The starting design is an antibody Fv set against ribonuclease P protein component 1 from a Euryarchaeota archaeon. All structures and outcomes here are computational predictions, and none comes from an experiment.

Target: MSDIINLPWLSHEISITDSSDPGLIGISGKVINETRRTIEVRTRSSEIIIPKDIVTFTINSEREIVGSSVTQRPEDRIGRRYH

Starting design: VH: QVQLVQSGAEVKKPGSSVKVSCKASGYTSSKDLLHWVRQAPGQGLEWIGYIFPGVGITEYNQKFKDKATITADESTNTAYMELSSLRSEDTAVYYCARVEKKSSYWGQGTLVTVSS VL: DIQMTQSPSTLSASVGDRVTITCSASSSVRYVHWYQQKPGKAPKLLIYTGSNLASGVPARFSGSGSGTEFTLTISSLQPDDFATYYCHQFDGFLSTFGQGTKVEVK

Computed backbone of the complex, before any changes:
Amino acid sequence: MSDIINLPWLSHEISITDSSDPGLIGISGKVINETRRTIEVRTRSSEIIIPKDIVTFTINSEREIVGSSVTQRPEDRIGRRYH
Amino acid sequence: QVQLVQSGAEVKKPGSSVKVSCKASGYTSSKDLLHWVRQAPGQGLEWIGYIFPGVGITEYNQKFKDKATITADESTNTAYMELSSLRSEDTAVYYCARVEKKSSYWGQGTLVTVSS
Amino acid sequence: DIQMTQSPSTLSASVGDRVTITCSASSSVRYVHWYQQKPGKAPKLLIYTGSNLASGVPARFSGSGSGTEFTLTISSLQPDDFATYYCHQFDGFLSTFGQGTKVEVK
């Protein structure tokens, strides 16, 4: 079974489970873009661009991903080994 | 620990502009969201906007979209807010602020006085 | 934009009183934060993400509520608690403060 960290995230559900800024905790929606340093999320009410390195999140309610460990472009992330 | 140190008080004429700085001091440089908030004399807190300094992404309160411009220089850990077309109603203490879990960090405030 | 309305605007109270401040949002929010501000000073975080005490905040402070209605309670007012209190929401996109509630000596 492929690890979610190595799969495309575009159009999948994201949920922010932790952040250094508590106002970001609990944001959820669809991933509509990803760059090396950011994830863009469509919530019910807005489209928010969030730096990866200040959040911990899940994709499709799978295991938590520490955003600072995934600050690669999407194409580079898919082939990367994580411990 | 993080401290936010702002530039000093300014006295400005109507129609001019002002640029307020906010420097993070301490070894813990912040990539975290930084808010700008103002408080007119005897009034409540009014949110102006924010910036994610590392990526330069900003959002503004609609009231301030044509008034304020927020920028940051991550290499110096300094954020800036420029106010244009100043009016007497812009007289206020301006704060930069960062909220973390369990703590908030506010600059000491910068009084901007707009008078003829 | 979400509007945050606090009630009351001003409250006169004595040491030892139970103080309740409410905050109503114009549409549902995940939670609010609460700040205390004393004259001439920057605001200080009291409650984050609805009900969690910030560092160094005494247990007499509590936050509750959900959806559009939120409450800050001081179970037994102390002399240090005479101040202005603000509710604050931030949804990752926009931030809004309530207009403030001044708690003053009766």

Numbering is sequential along each chain, and residues without a heavy-chain or light-chain label belong to the target. Heavy-chain Lys101 forms a salt bridge with Asp18, while heavy-chain Phe52 lies against Leu24, Pro51 and Ile54. The light chain covers Pro22, Gly23 and their neighbours. Each variant is compared with its parent, the best design so far.

What happens with threonine in place of both heavy-chain Val99 and light-chain Phe90, and arginine in place of light-chain Ser95?

Result: The variant is predicted to bind better and becomes the parent. Where serine had no stable contact, arginine forms a salt bridge with Asp21 and rests on Gly23. Both threonines keep their predecessors' contacts. The pose shifts, heavy-chain His35 gains a hydrogen bond to Asp21, and heavy-chain Lys31 loses its salt bridge to Asp53. Engaging Asp21 probably helps, though no mutation is isolated.

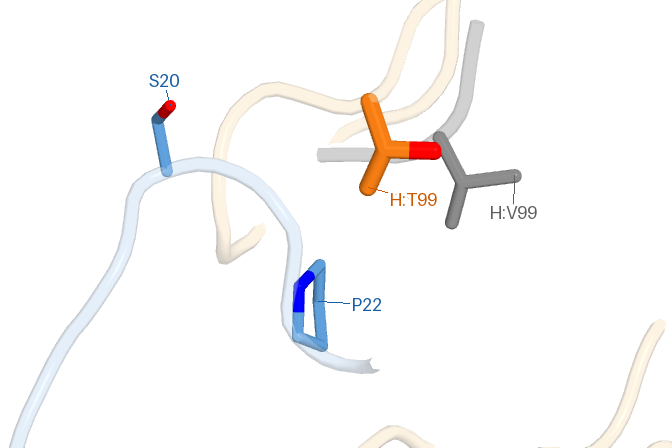
Threonine (orange) in place of heavy-chain Val99 (gray), with target Ser20 and Pro22 (blue). In every panel, a dashed line is a polar contact in that particular model; the text counts only contacts that most of the models share.

How does tyrosine in place of light-chain Asp91 fare, with asparagine in place of light-chain Phe93?

Result: The pair is expected to help and is carried forward. Tyrosine reaches Ile27, whereas aspartate had no lasting partner, and asparagine loosens the packing on Ser46. Covering a hydrophobic side chain may outweigh that loss.

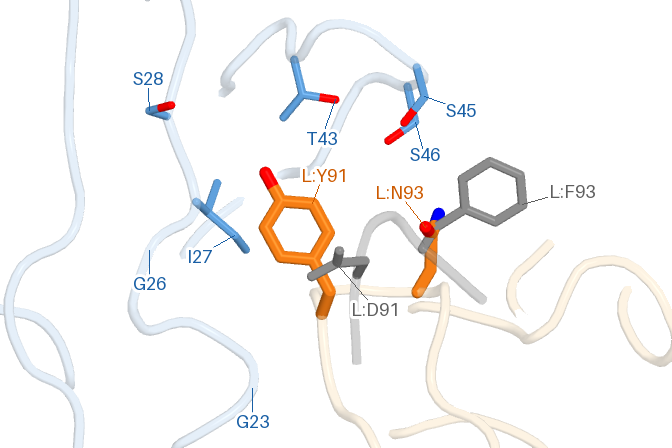
Tyrosine and asparagine at light-chain 91 and 93, with Ile27 and Ser46.

What about tryptophan and tyrosine in place of heavy-chain Glu59 and Lys101, with arginine and lysine in place of light-chain Tyr31 and Tyr91?

Result: This is a poorer predicted binder. The new tyrosine adds packing but trades the Asp18 salt bridge for a hydrogen bond. Tryptophan loses glutamate's bond to the Ile49 backbone, and light-chain packing on Ile25 and Ile27 fades.

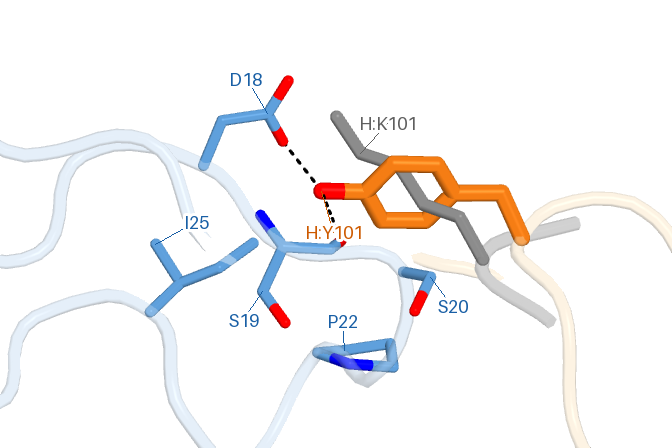
Tyrosine at heavy-chain 101, with Asp18, Ser19 and Pro22.

What follows from threonine in place of heavy-chain Ile57, with tryptophan and histidine in place of light-chain Gly92 and Arg95?

Result: Binding is predicted to be far worse. Histidine, shorter and mostly uncharged, loses the Asp21 salt bridge. Tryptophan meets Arg44, but glycine's backbone hydrogen bond to Gly23 disappears, and threonine gives up Thr38.

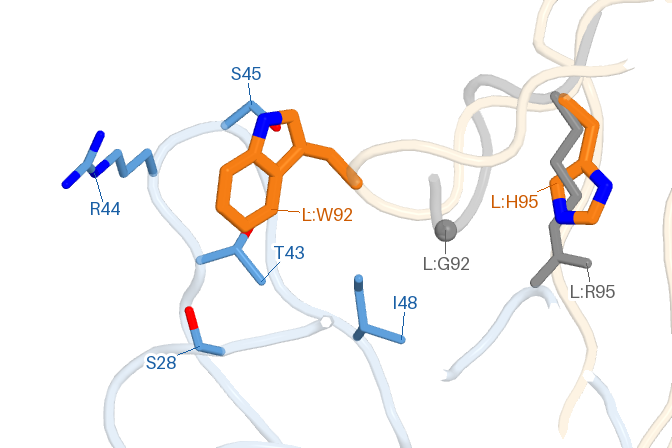
Tryptophan and histidine at light-chain 92 and 95, with Arg44 and Ile48, the parent overlaid on the new pose.

How do leucine in place of heavy-chain Tyr50 and phenylalanine in place of light-chain Tyr31 perform?

Result: They are predicted to be strongly deleterious. Leucine loses faint contacts with Leu24, Ile48 and Ile49, and phenylalanine only grazes Ile25, where tyrosine packed. Heavy-chain Glu59 also loses its hydrogen bond, so the tyrosines may support neighbouring contacts.

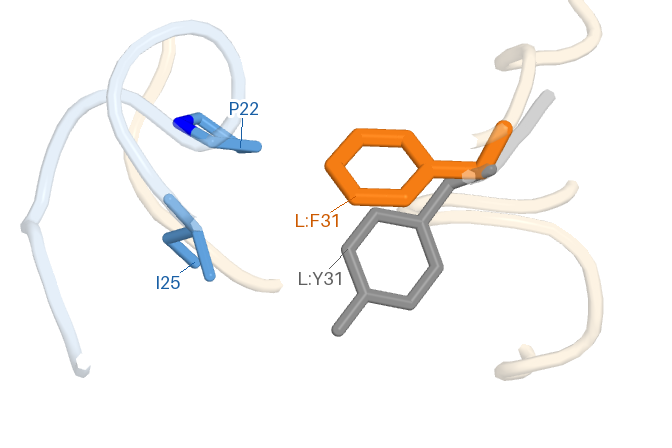
Phenylalanine at light-chain 31, with Pro22 and Ile25.

What comes of asparagine and alanine in place of heavy-chain Lys31 and Gly54, with histidine in place of light-chain Arg95?

Result: The variant is expected to bind much worse. Both heavy-chain positions are marginal before and after, leaving the lost Asp21 salt bridge as the likeliest cause.

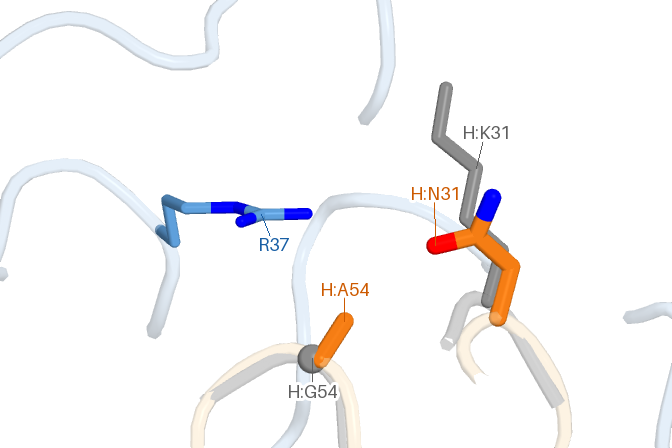
Asparagine and alanine at heavy-chain 31 and 54, with Arg37.

What about arginine in place of heavy-chain Glu100 and lysine in place of light-chain Arg95?

Result: These mutations are expected to hurt. The new arginine settles against Ser20, but lysine fails to keep the Asp21 salt bridge. Charge alone seems insufficient there, perhaps because arginine reaches farther and offers more hydrogen bond donors.

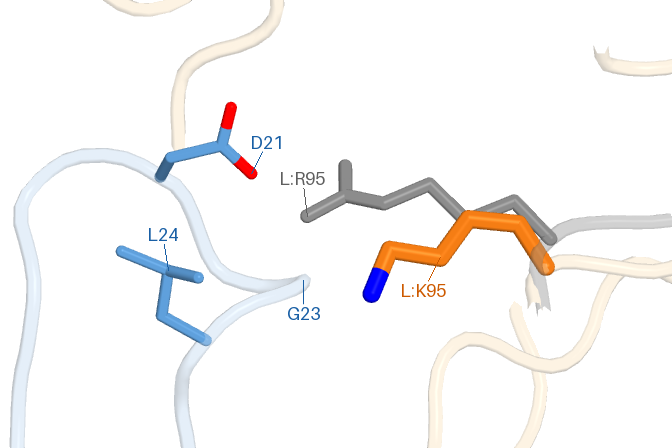
Lysine at light-chain 95, with Asp21, Gly23 and Leu24.

What happens with tryptophan and isoleucine in place of heavy-chain Phe52 and Glu59, plus aspartate and phenylalanine in place of light-chain Thr90 and Asn93?

Result: The combination is predicted to be severely damaging. In the parent, the two heavy-chain residues contact Ile48, Ile49, Pro51, Asp53 and Ile54. The variant cannot be placed reliably, so contacts cannot explain the outcome.

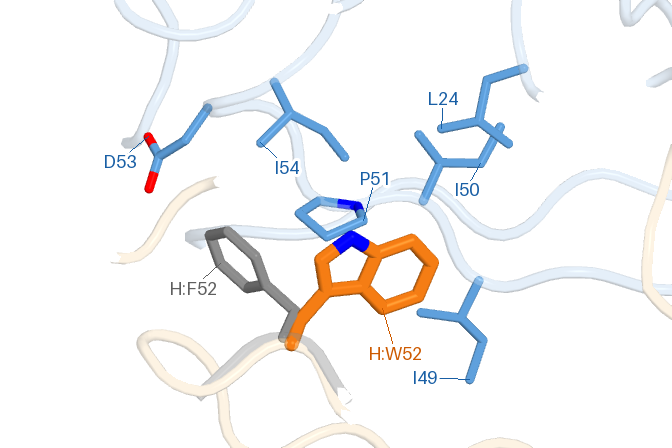
Tryptophan at heavy-chain 52, with Pro51, Asp53 and Ile54.

How does arginine in place of heavy-chain Leu33 fare, with methionine in place of light-chain Tyr91?

Result: It is predicted to bind worse. Arginine adds a salt bridge to Asp21 but gives up leucine's contact with Ile54, and heavy-chain His35 loses its bond to Asp21. Methionine lets go of Ile27. The extra charge may simply displace an existing partner.

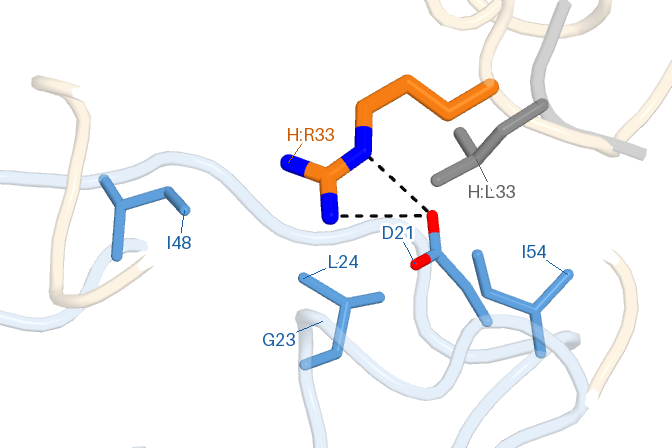
Arginine at heavy-chain 33, with Asp21, Leu24 and Ile54.

What follows from tyrosine, lysine and leucine in place of heavy-chain Phe52, Gly54 and Val55, with asparagine in place of light-chain Arg30?

Result: The set is predicted to be advantageous, and this variant becomes the parent. Tyrosine keeps the ring's packing and adds a hydrogen bond to Asp53. Lysine forms a salt bridge with the same aspartate, where glycine only brushed Arg37. Leucine stays on Arg37, and asparagine eases off Gly26. Giving Asp53 polar partners plausibly explains the gain.

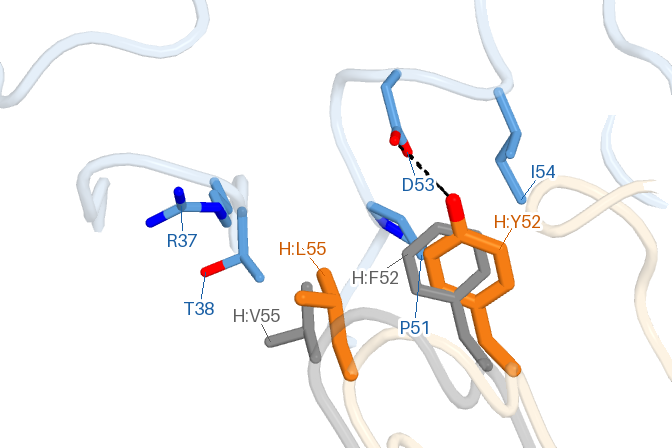
Tyrosine and leucine at heavy-chain 52 and 55, with Arg37, Pro51 and Asp53.

How do leucine in place of heavy-chain Ile57 and asparagine in place of light-chain Tyr31 perform?

Result: They are predicted to be roughly neutral, so the parent stays. Leucine keeps Ile49 and adds Pro51, while asparagine loses tyrosine's hydrogen bonds to the Pro22 and Ile25 backbone. Gains and losses may cancel.

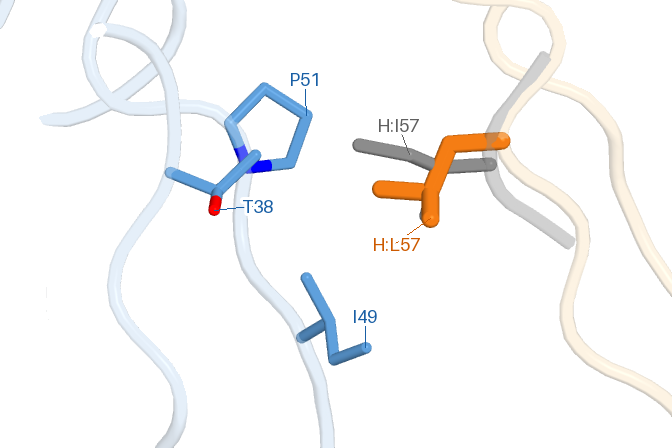
Leucine at heavy-chain 57, with Thr38, Ile49 and Pro51.

What about tyrosine and histidine in place of heavy-chain Leu33 and Tyr52, with isoleucine and tyrosine in place of light-chain Tyr31 and Leu94?

Result: This is a much poorer predicted binder. Histidine holds only Pro51, and Asp53 loses both its hydrogen bond and its salt bridge. Isoleucine touches Ile25 without bonding to its backbone. Added packing on Pro51 by heavy-chain Tyr33 apparently cannot compensate.

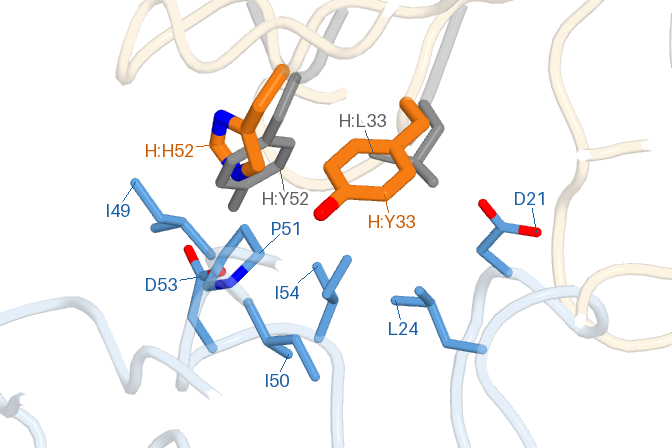
Tyrosine and histidine at heavy-chain 33 and 52, with Asp21, Pro51 and Asp53.

What comes of arginine in place of heavy-chain Tyr52, with tryptophan, proline and methionine in place of light-chain Tyr31, Gly92 and Arg95?

Result: They are expected to hurt badly. The antibody adopts a different pose, with the new arginine reaching Val66 and Ser68 and tryptophan moving onto Asp21. Methionine has no stable contact, so a lost salt bridge may contribute to the rearrangement.

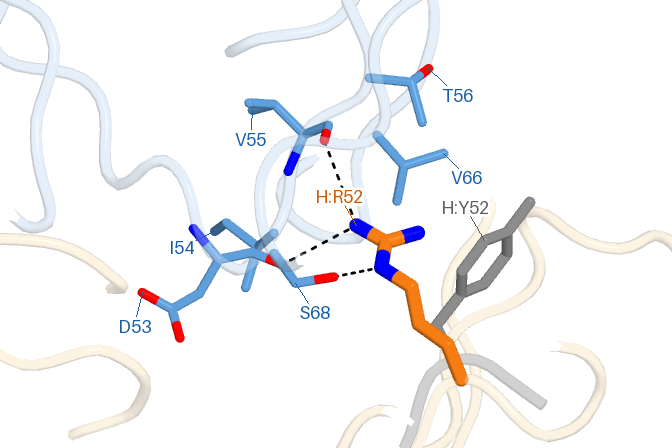
Arginine at heavy-chain 52, with Asp53, Val66 and Ser68, the parent overlaid on the new pose.

What happens with arginine in place of both heavy-chain Leu33 and Tyr50, plus glycine and histidine in place of light-chain Tyr31 and Tyr91?

Result: Far worse binding is predicted. Heavy-chain Arg33 again pairs with Asp21 as heavy-chain His35 lets go, and heavy-chain Tyr52 switches its hydrogen bond from Asp53 to Asp21. Glycine loses the bonds to Pro22 and Ile25, and the other new residues only skim the target. Crowding Asp21 seems to disturb the existing network.

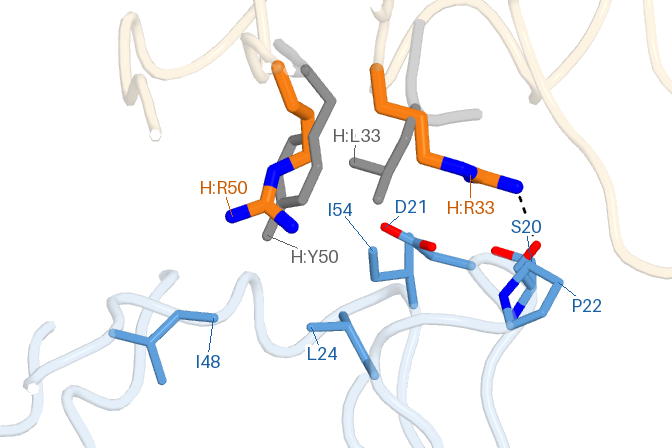
Arginines at heavy-chain 33 and 50, with Ser20, Asp21 and Leu24.

How does phenylalanine in place of heavy-chain Tyr50 fare, with leucine in place of light-chain Asn93?

Result: The pair is predicted to be deleterious. Leucine sits more firmly on Ile48 than asparagine does, while phenylalanine loses slight contacts with Leu24 and Ile48. These small changes do not readily explain the decline.

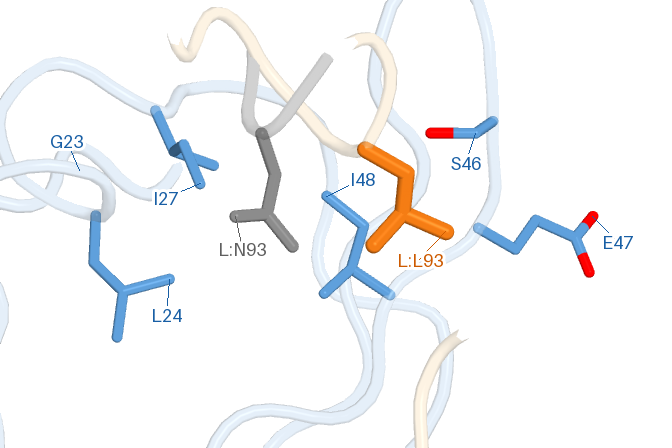
Leucine at light-chain 93, with Leu24, Ser46 and Ile48.

What follows from tyrosine in place of both heavy-chain Ile57 and Glu100, with threonine and leucine in place of light-chain Leu94 and Arg95?

Result: The variant is predicted to bind much worse. The tyrosines find no new partners beyond Ile49 and Ser20, and threonine drops a faint contact with Ser45. Leucine cannot pair with Asp21, which is probably the main cost.

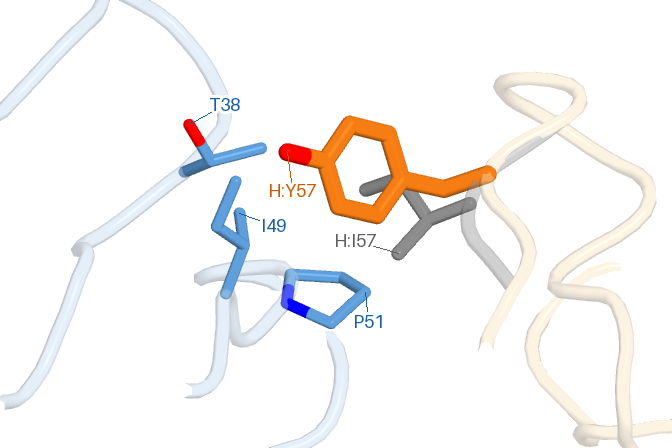
Tyrosine at heavy-chain 57, with Thr38, Ile49 and Pro51.

The best design overall carries heavy-chain Tyr52, Lys54, Leu55 and Thr99, with light-chain Asn30, Thr90, Tyr91, Asn93 and Arg95. It is predicted to bind far better than the start, with a confidently modelled interface.

Final design: VH: QVQLVQSGAEVKKPGSSVKVSCKASGYTSSKDLLHWVRQAPGQGLEWIGYIYPKLGITEYNQKFKDKATITADESTNTAYMELSSLRSEDTAVYYCARTEKKSSYWGQGTLVTVSS VL: DIQMTQSPSTLSASVGDRVTITCSASSSVNYVHWYQQKPGKAPKLLIYTGSNLASGVPARFSGSGSGTEFTLTISSLQPDDFATYYCHQTYGNLRTFGQGTKVEVK

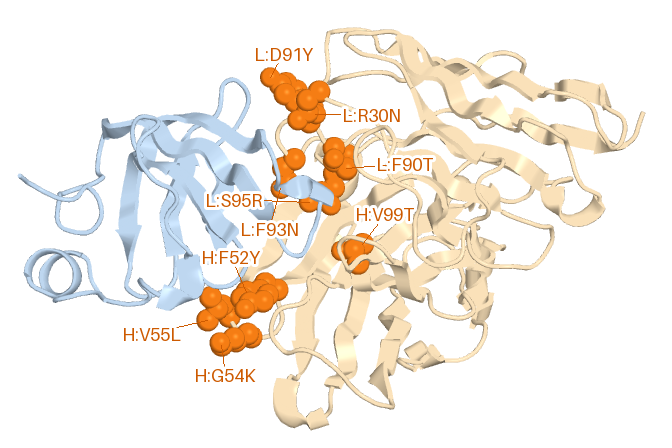
The final complex, with the target pale blue, the binder pale orange and side chains that differ from the start as orange spheres.

The predictions favor well-placed partners for the target's aspartates. Asp21 takes arginine at light-chain 95, supported by hydrogen bonds from heavy-chain His35 and Thr99. Every variant that replaces this arginine fares worse, though always alongside other mutations. Asp53 takes tyrosine and lysine at heavy-chain 52 and 54, and Asp18 takes lysine at heavy-chain 101.

Around these, the predictions favor aliphatic side chains at heavy-chain 33, 55 and 57, glutamate at heavy-chain 59 for the Ile49 backbone, and tyrosine at heavy-chain 50 despite its sparse contacts. Light-chain Tyr31 bonds to the target's backbone, although one variant tolerates asparagine there. The predictions argue against crowding more arginines around Asp21, or trading established salt bridges and hydrogen bonds for bulk.